The starting design is a nanobody that sits against the strands of a bacterial DUF2283 domain-containing protein, mainly through CDR2 and CDR3.

Target: MVNNKIYLKVSEDDPDVAYLYLPGHPGERKENIIKAQIRLYDIIKNYKGPDIYLDIDQKDNVIGIEILG

Starting nanobody: QVQLQESGGGLVQAGGSLRLSCAASGRTFSILTMGWFRQAPGTEREFVAAIKVRIGIIYYADSVKGRFTISIDKAKNTVYLQMNSLKPEDTAVYYCAALVGYEGTISEWYWGQGTQVTVSS

Predicted starting complex, target first:
Amino acid sequence: MVNNKIYLKVSEDDPDVAYLYLPGHPGERKENIIKAQIRLYDIIKNYKGPDIYLDIDQKDNVIGIEILG
Amino acid sequence: QVQLQESGGGLVQAGGSLRLSCAASGRTFSILTMGWFRQAPGTEREFVAAIKVRIGIIYYADSVKGRFTISIDKAKNTVYLQMNSLKPEDTAVYYCAALVGYEGTISEWYWGQGTQVTVSS
Repeated sequence: MVNNKIYLKVSEDDPDVAYLYLPGHPGERKENIIKAQIRLYDIIKNYKGPDIYLDIDQKDNVIGIEILG
Repeated sequence: QVQLQESGGGLVQAGGSLRLSCAASGRTFSILTMGWFRQAPGTEREFVAAIKVRIGIIYYADSVKGRFTISIDKAKNTVYLQMNSLKPEDTAVYYCAALVGYEGTISEWYWGQGTQVTVSS
């Protein structure tokens, strides 16, 4: 899926799991997708939200957000 | 630590099929994404396919889309790559890879040992 807009996919099996596609996300068609993920818990002091990871591409752009509840 | 063990490589004629498997062991609960990369001699390792374990989102390189299918058996912590309509240019060492979270600020790819796939014309 290629999308230049913000788009949310929610897991069919787990309502607490979702993925937010950010503008510029390459979707299924890009070969250079995810270099690394950054965990929000590790960068916000005393974080009290759901477990969230930021997808980082090879150019260090944040291209998506994985919500794991 | 997470350990990845590939299997299923081999020699196949062009147009044929192979199925690769990758079993993960160790701290598998922290695996966020599993996938496959490949490297032919004298080239850079290139992305092939990946699946986000929890949400099920699947990614393919353009060169394999429509011919390869990635799937996962979560109960066995095993990812599969079904490779159909193989071409000589698919010849490479295929590496299983995993993005592992929890242990630090930045998740990085862990790599298996690789399994050779050779497609003869």

Numbering runs sequentially along each chain, not by an antibody scheme. All structures and outcomes here are predicted by computation, and none is measured.

In CDR2, K52 forms salt bridges with the target's D55 and E66, R54 pairs with its D14, and I55 and I57 lie across the strands bearing K9, V17 and Y19. CDR3 makes backbone hydrogen bonds along the target's I34, Q37 and R39, while L32 of CDR1 rests against target Q37 and Y53. Each variant is built on the current lead and compared with it.

Once L99M is introduced in CDR3, the predicted interaction strengthens. The leucine only grazes the target's I34 and Q37, whereas methionine lies along the whole stretch from I34 to Q37, probably because its longer, flexible chain follows the surface better. This becomes the current lead.

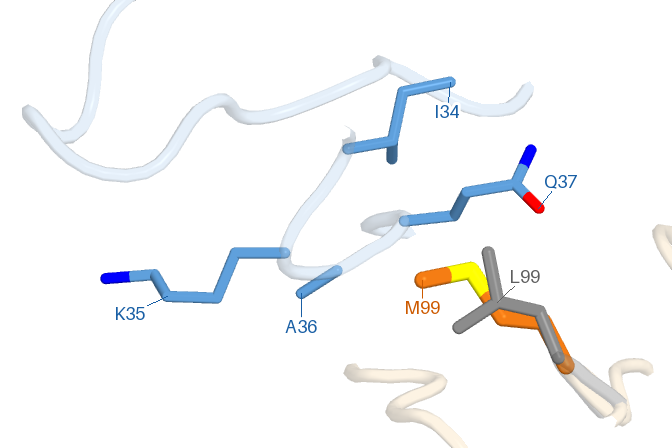
L99M beside target I34, K35, A36 and Q37, with the old side chain gray, the new one orange and target residues blue. In every panel, a dashed line is a polar contact in that particular model; the text follows the consensus of the predictions, so the two can differ.

Following I57F, G104L and S107N, the complex shows greatly impaired binding in the model, with no dependable placement of the binder. I57 normally fits against target K9, Y19 and Y21, where a phenyl ring may be too bulky, but the two CDR3 edits could equally be responsible.

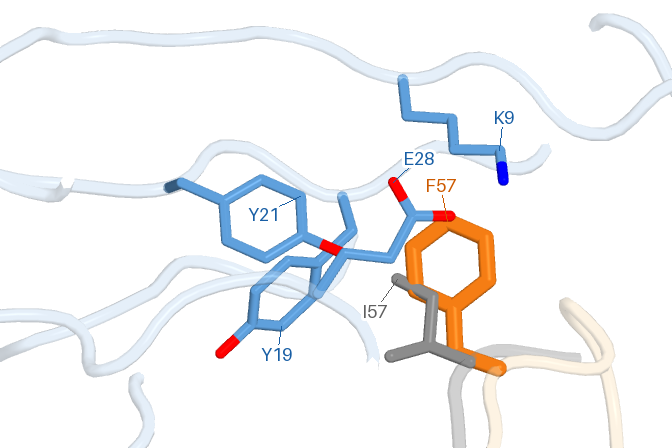
I57F with target K9, Y19, Y21 and E28.

In this model, T33I, R54S and Y102P appear to leave the binder worse at binding. Isoleucine in CDR1 trades a hydrogen bond to target Q37 for nonpolar contact, serine gives up the salt bridge to target D14, and proline loses the tyrosine's hold on target R39 and Y53. Any of these losses could contribute.

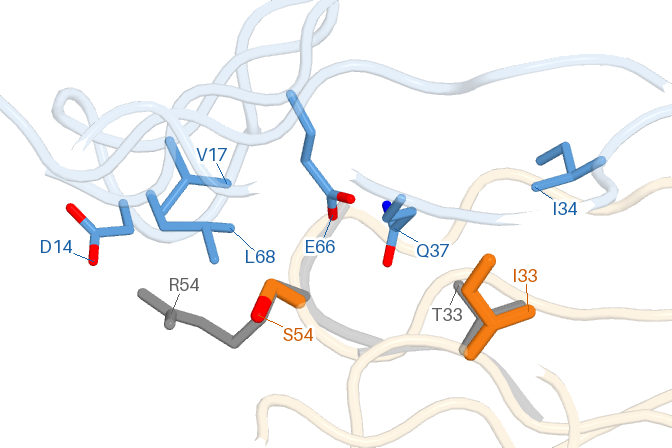
R54S and T33I with target D14, V17, I34 and Q37.

Predicted binding after L32V, K52T and W109Y is much weaker, and no reliable complex emerges. The edits shorten the side chain facing target Y53, remove the charge serving D55 and E66, and replace the tryptophan that hydrogen-bonds to the target's I34 backbone.

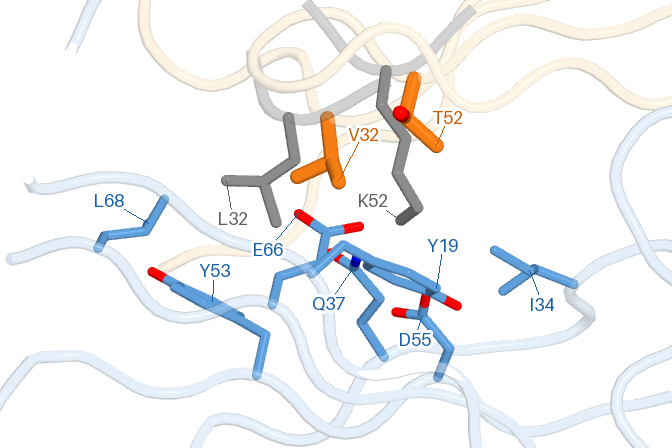
K52T and L32V with target Y19, Q37, Y53, D55 and E66.

Against the current lead, R54H with M99G is predicted to make a far poorer binder, too uncertainly docked to read contacts. Histidine is a short, mostly neutral substitute for the arginine at target D14, and glycine strips away the methionine side chain, so both are plausible costs.

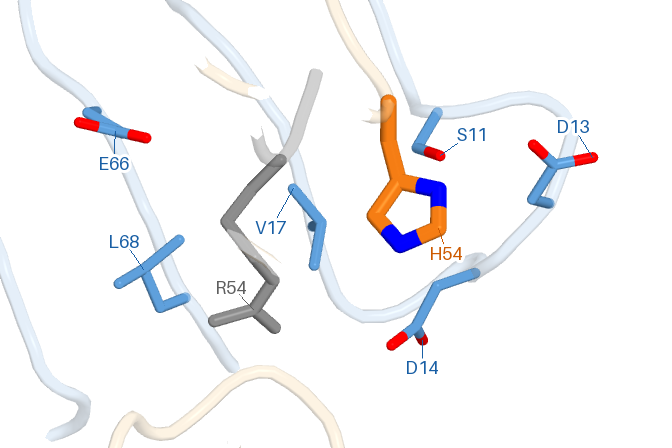
R54H with target D14, V17 and L68.

Once L32Y and I57P are introduced, the modelled interaction weakens sharply, again without a trustworthy arrangement. Tyrosine adds bulk beside target Q37 and Y53, and proline may distort CDR2 where it meets target Y19 and Y21.

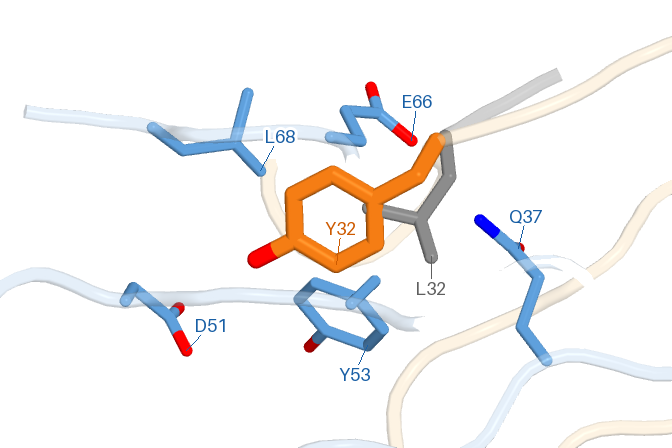
L32Y with target Q37, Y53 and L68.

Following K52L, I55Y and G104E, predicted binding is severely impaired and the model cannot settle the binder. Leucine cannot make the lysine's salt bridges, tyrosine may crowd target V17 and A18, and glutamate brings a negative charge near target D42. None of these effects is isolated.

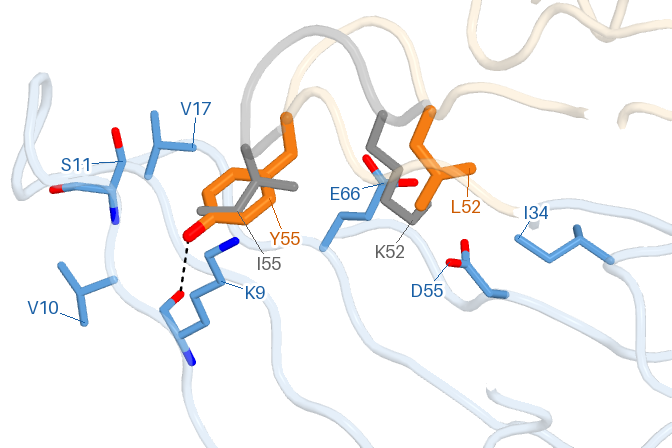
I55Y and K52L with target K9, V17, D55 and E66.

In this model, L32N and S107T appear to leave the binder better at binding. Asparagine keeps the contact with target Y53 and adds a hydrogen bond to Q37, which leucine's side chain cannot offer. Threonine preserves the backbone bond to that same glutamine, while binder Y59 slips off target I34. The new hydrogen bond is a tempting explanation, but the edits come together, and both are carried forward.

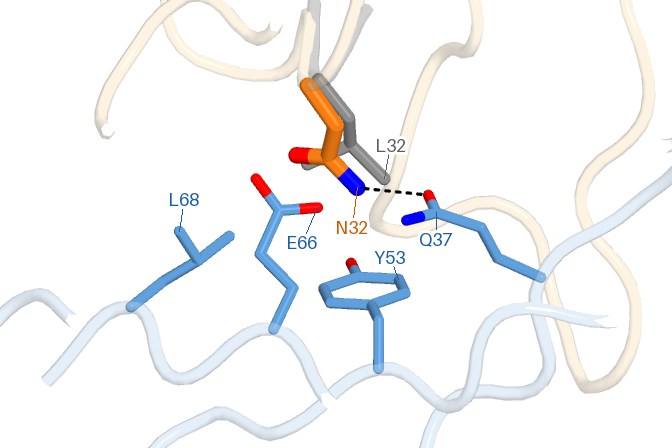
L32N with target Q37 and Y53.

Predicted binding after Y59L, Y102D and E108Q is weaker. Aspartate gains a salt bridge to target R39 and retains the backbone bond to Y53, while binder positions 59 and 108 stay peripheral. The contacts do not explain the decline.

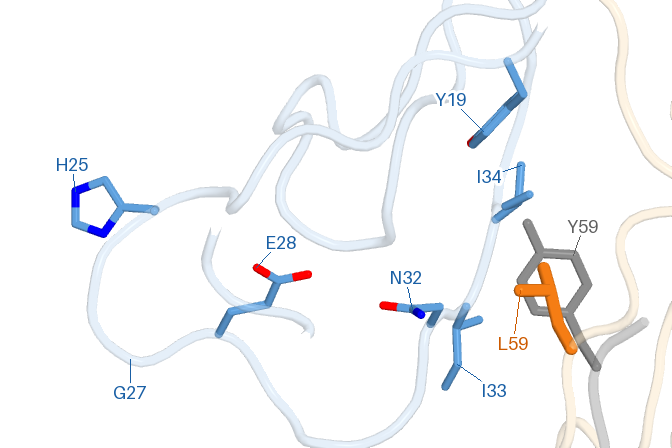
Y59L with target Y19, H25, G27 and I34.

Against the current lead, Y102E, E103P and T105K are predicted to make a better binder. All three new CDR3 residues merely brush the target around R39 and D42, and the old backbone bonds to target Y53 and R39 disappear. However, the backbone of binder G104 now hydrogen-bonds to D42 in the target's helix. A reshaped loop may be the benefit, though the contacts leave this uncertain. The set joins the current lead.

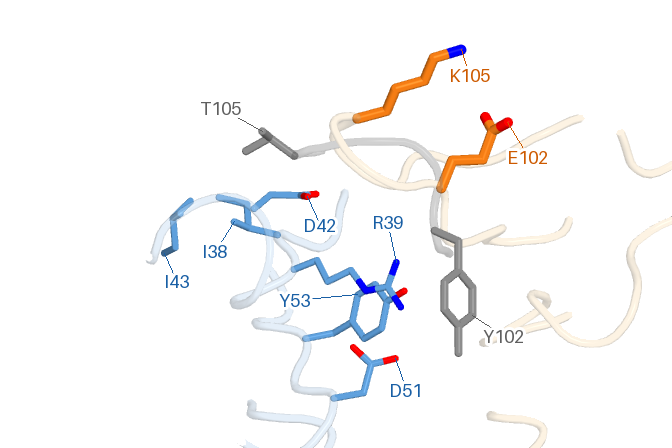
T105K and Y102E with target R39, D42 and Y53.

Once K52M is introduced, the predicted interaction weakens greatly. Methionine still touches target Y19 but loses the salt bridges to D55 and E66, and binder I55 slides away from target K9 and S11. Since methionine roughly matches lysine in size, this single edit points to the charge as what matters.

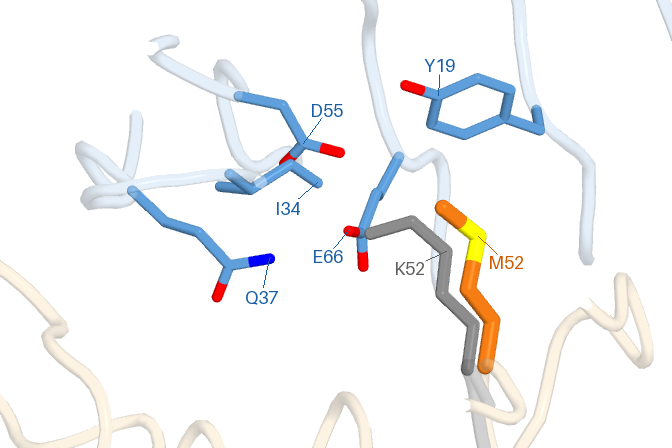
K52M with target Y19, D55 and E66.

Following R54W, G101R and G104S, the modelled complex shows far poorer binding and a different orientation. Tryptophan occupies the target's K9, V17 and Y19 surface, the new arginine takes over target D14, and position 104 loses its bond to target D42. The fresh contacts evidently do not compensate for the rearrangement.

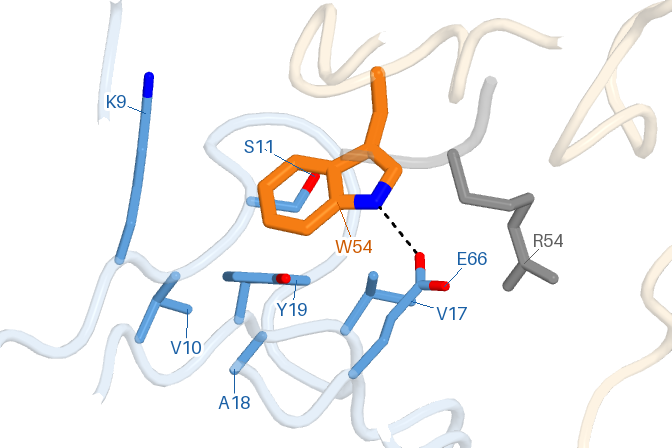
R54W with target K9, V17, Y19 and E66.

In this model, T107F appears to leave the binder worse at binding. The backbone bond to target Q37 survives and the ring reaches R39 and Y53, but binder M99 loses touch with target I34. The extra bulk may nudge CDR3 out of its preferred seat.

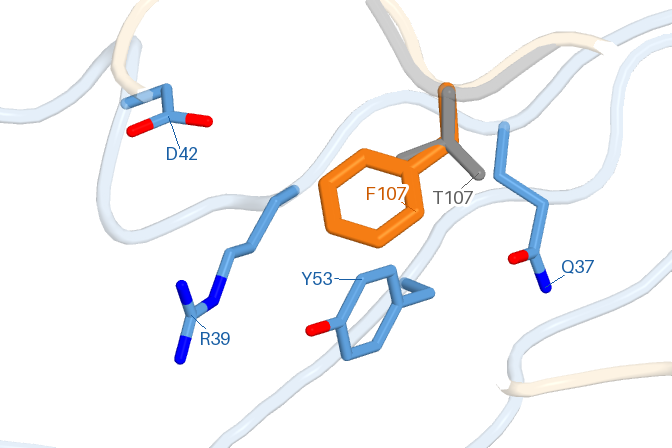
T107F with target Q37, R39 and Y53.

Predicted binding after K52R, R54I and I57V is much weaker. Arginine keeps the salt bridges to target D55 and E66, but isoleucine forfeits the one to D14, and valine no longer reaches target Y19 or Y21. Positive charge at 52 is therefore not enough to sustain this variant, although arginine itself is not tested alone.

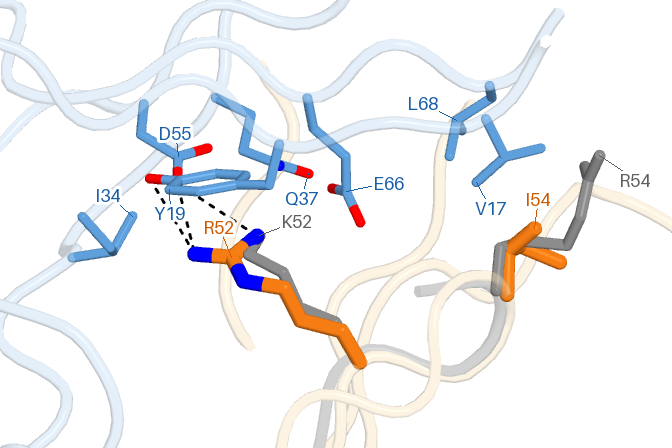
K52R and R54I with target V17, Y19, D55 and E66.

Against the current lead, I55V is predicted to make a poorer binder. Valine keeps target V17 and A18 and picks up Y19, but lets go of K9 and S11, while contacts at binder F47 and K52 also shift. Isoleucine's extra carbon seems to help span this patch.

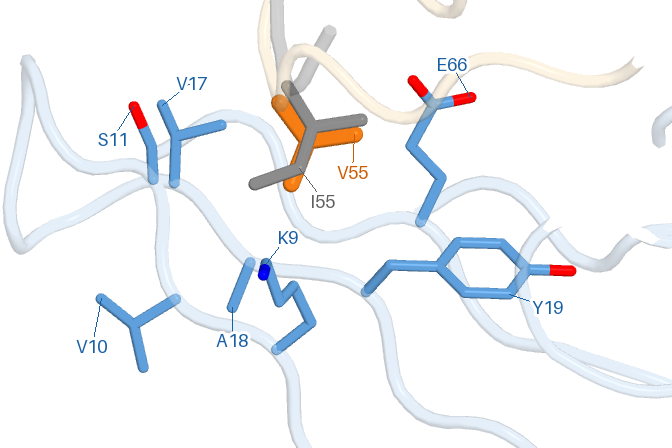
I55V with target K9, S11, V17, A18 and Y19.

Once R54N, I57A and E108D are introduced, the modelled interaction weakens substantially. Asparagine still meets target L68 but loses D14 and V17, alanine falls short of target K9, and position 108 remains marginal. The trimmed CDR2 side chains are the likelier cause.

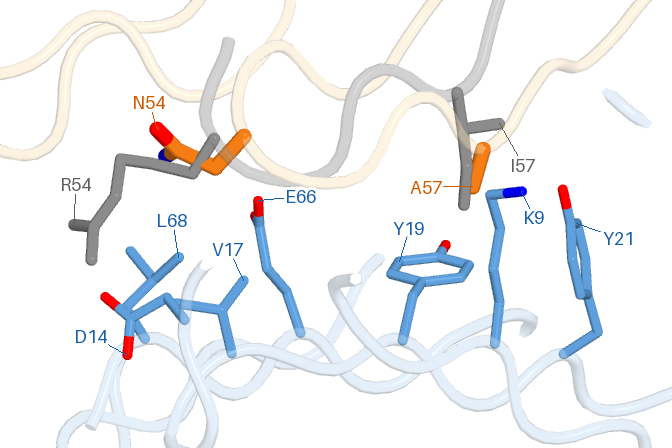
R54N and I57A with target K9, D14, Y19 and L68.

Following N32A, Y59R and G104N, predicted binding is greatly impaired and the binder shifts. Alanine loses the hydrogen bond to target Q37, the arginine meets target E28, and the new asparagine bonds to target Q37 and D42. Meanwhile binder K52 parts from target E66, which may add to the cost.

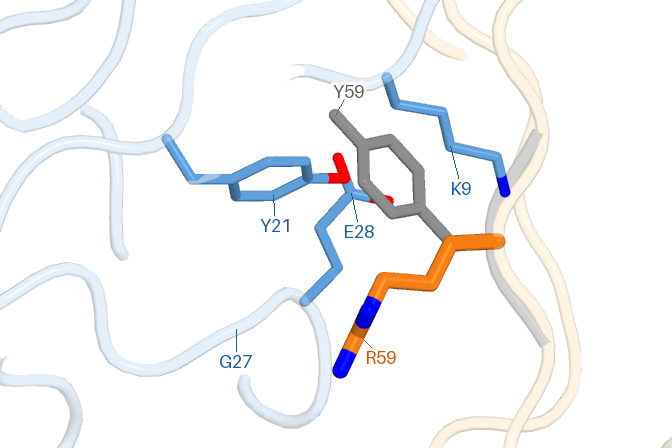
Y59R with target K9, Y21, G27 and E28, the old binder overlaid on the new pose.

In this model, N32Y appears to leave the binder far worse at binding. Tyrosine lies against target Y53 and L68 but abandons Q37. Leucine also lacks the hydrogen bond yet is tolerated in earlier leads, so the ring's size is probably part of the problem.

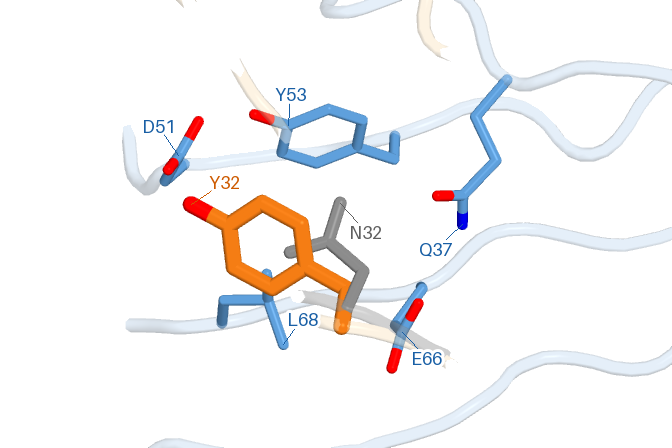
N32Y with target Q37, Y53 and L68.

The best design overall carries L32N, L99M, Y102E, E103P, T105K and S107T. It is predicted to bind far better than the start, with a moderately confident interface.

Final nanobody: QVQLQESGGGLVQAGGSLRLSCAASGRTFSINTMGWFRQAPGTEREFVAAIKVRIGIIYYADSVKGRFTISIDKAKNTVYLQMNSLKPEDTAVYYCAAMVGEPGKITEWYWGQGTQVTVSS

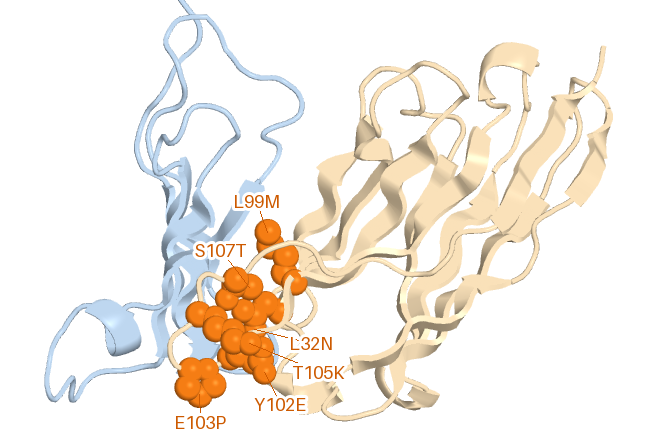
The final complex, target pale blue and binder pale orange, with side chains changed from the start as orange spheres.

For this target, the predictions favor a CDR2 that combines positive charge with closely fitted aliphatic side chains. Lysine at 52 serves the target's D55 and E66, and isoleucine at 55 spans its K9, S11, V17 and A18. R54, paired with target D14, and I57, against target Y19 and Y21, also look worth keeping, though they are only ever changed alongside other residues.

Around the target's I34 to Q37 stretch, the predictions favor flexible methionine at 99, a compact hydrogen-bonding residue such as asparagine at 32, and a small one such as threonine at 107, with W109 retained against the target backbone. The CDR3 tip accepts change, but every variant replacing G104 fares badly, always in company with other edits. The clearest things to avoid are neutralizing 52, shortening 55 and putting aromatic rings at 32 or 107, even where a ring reaches more of the target.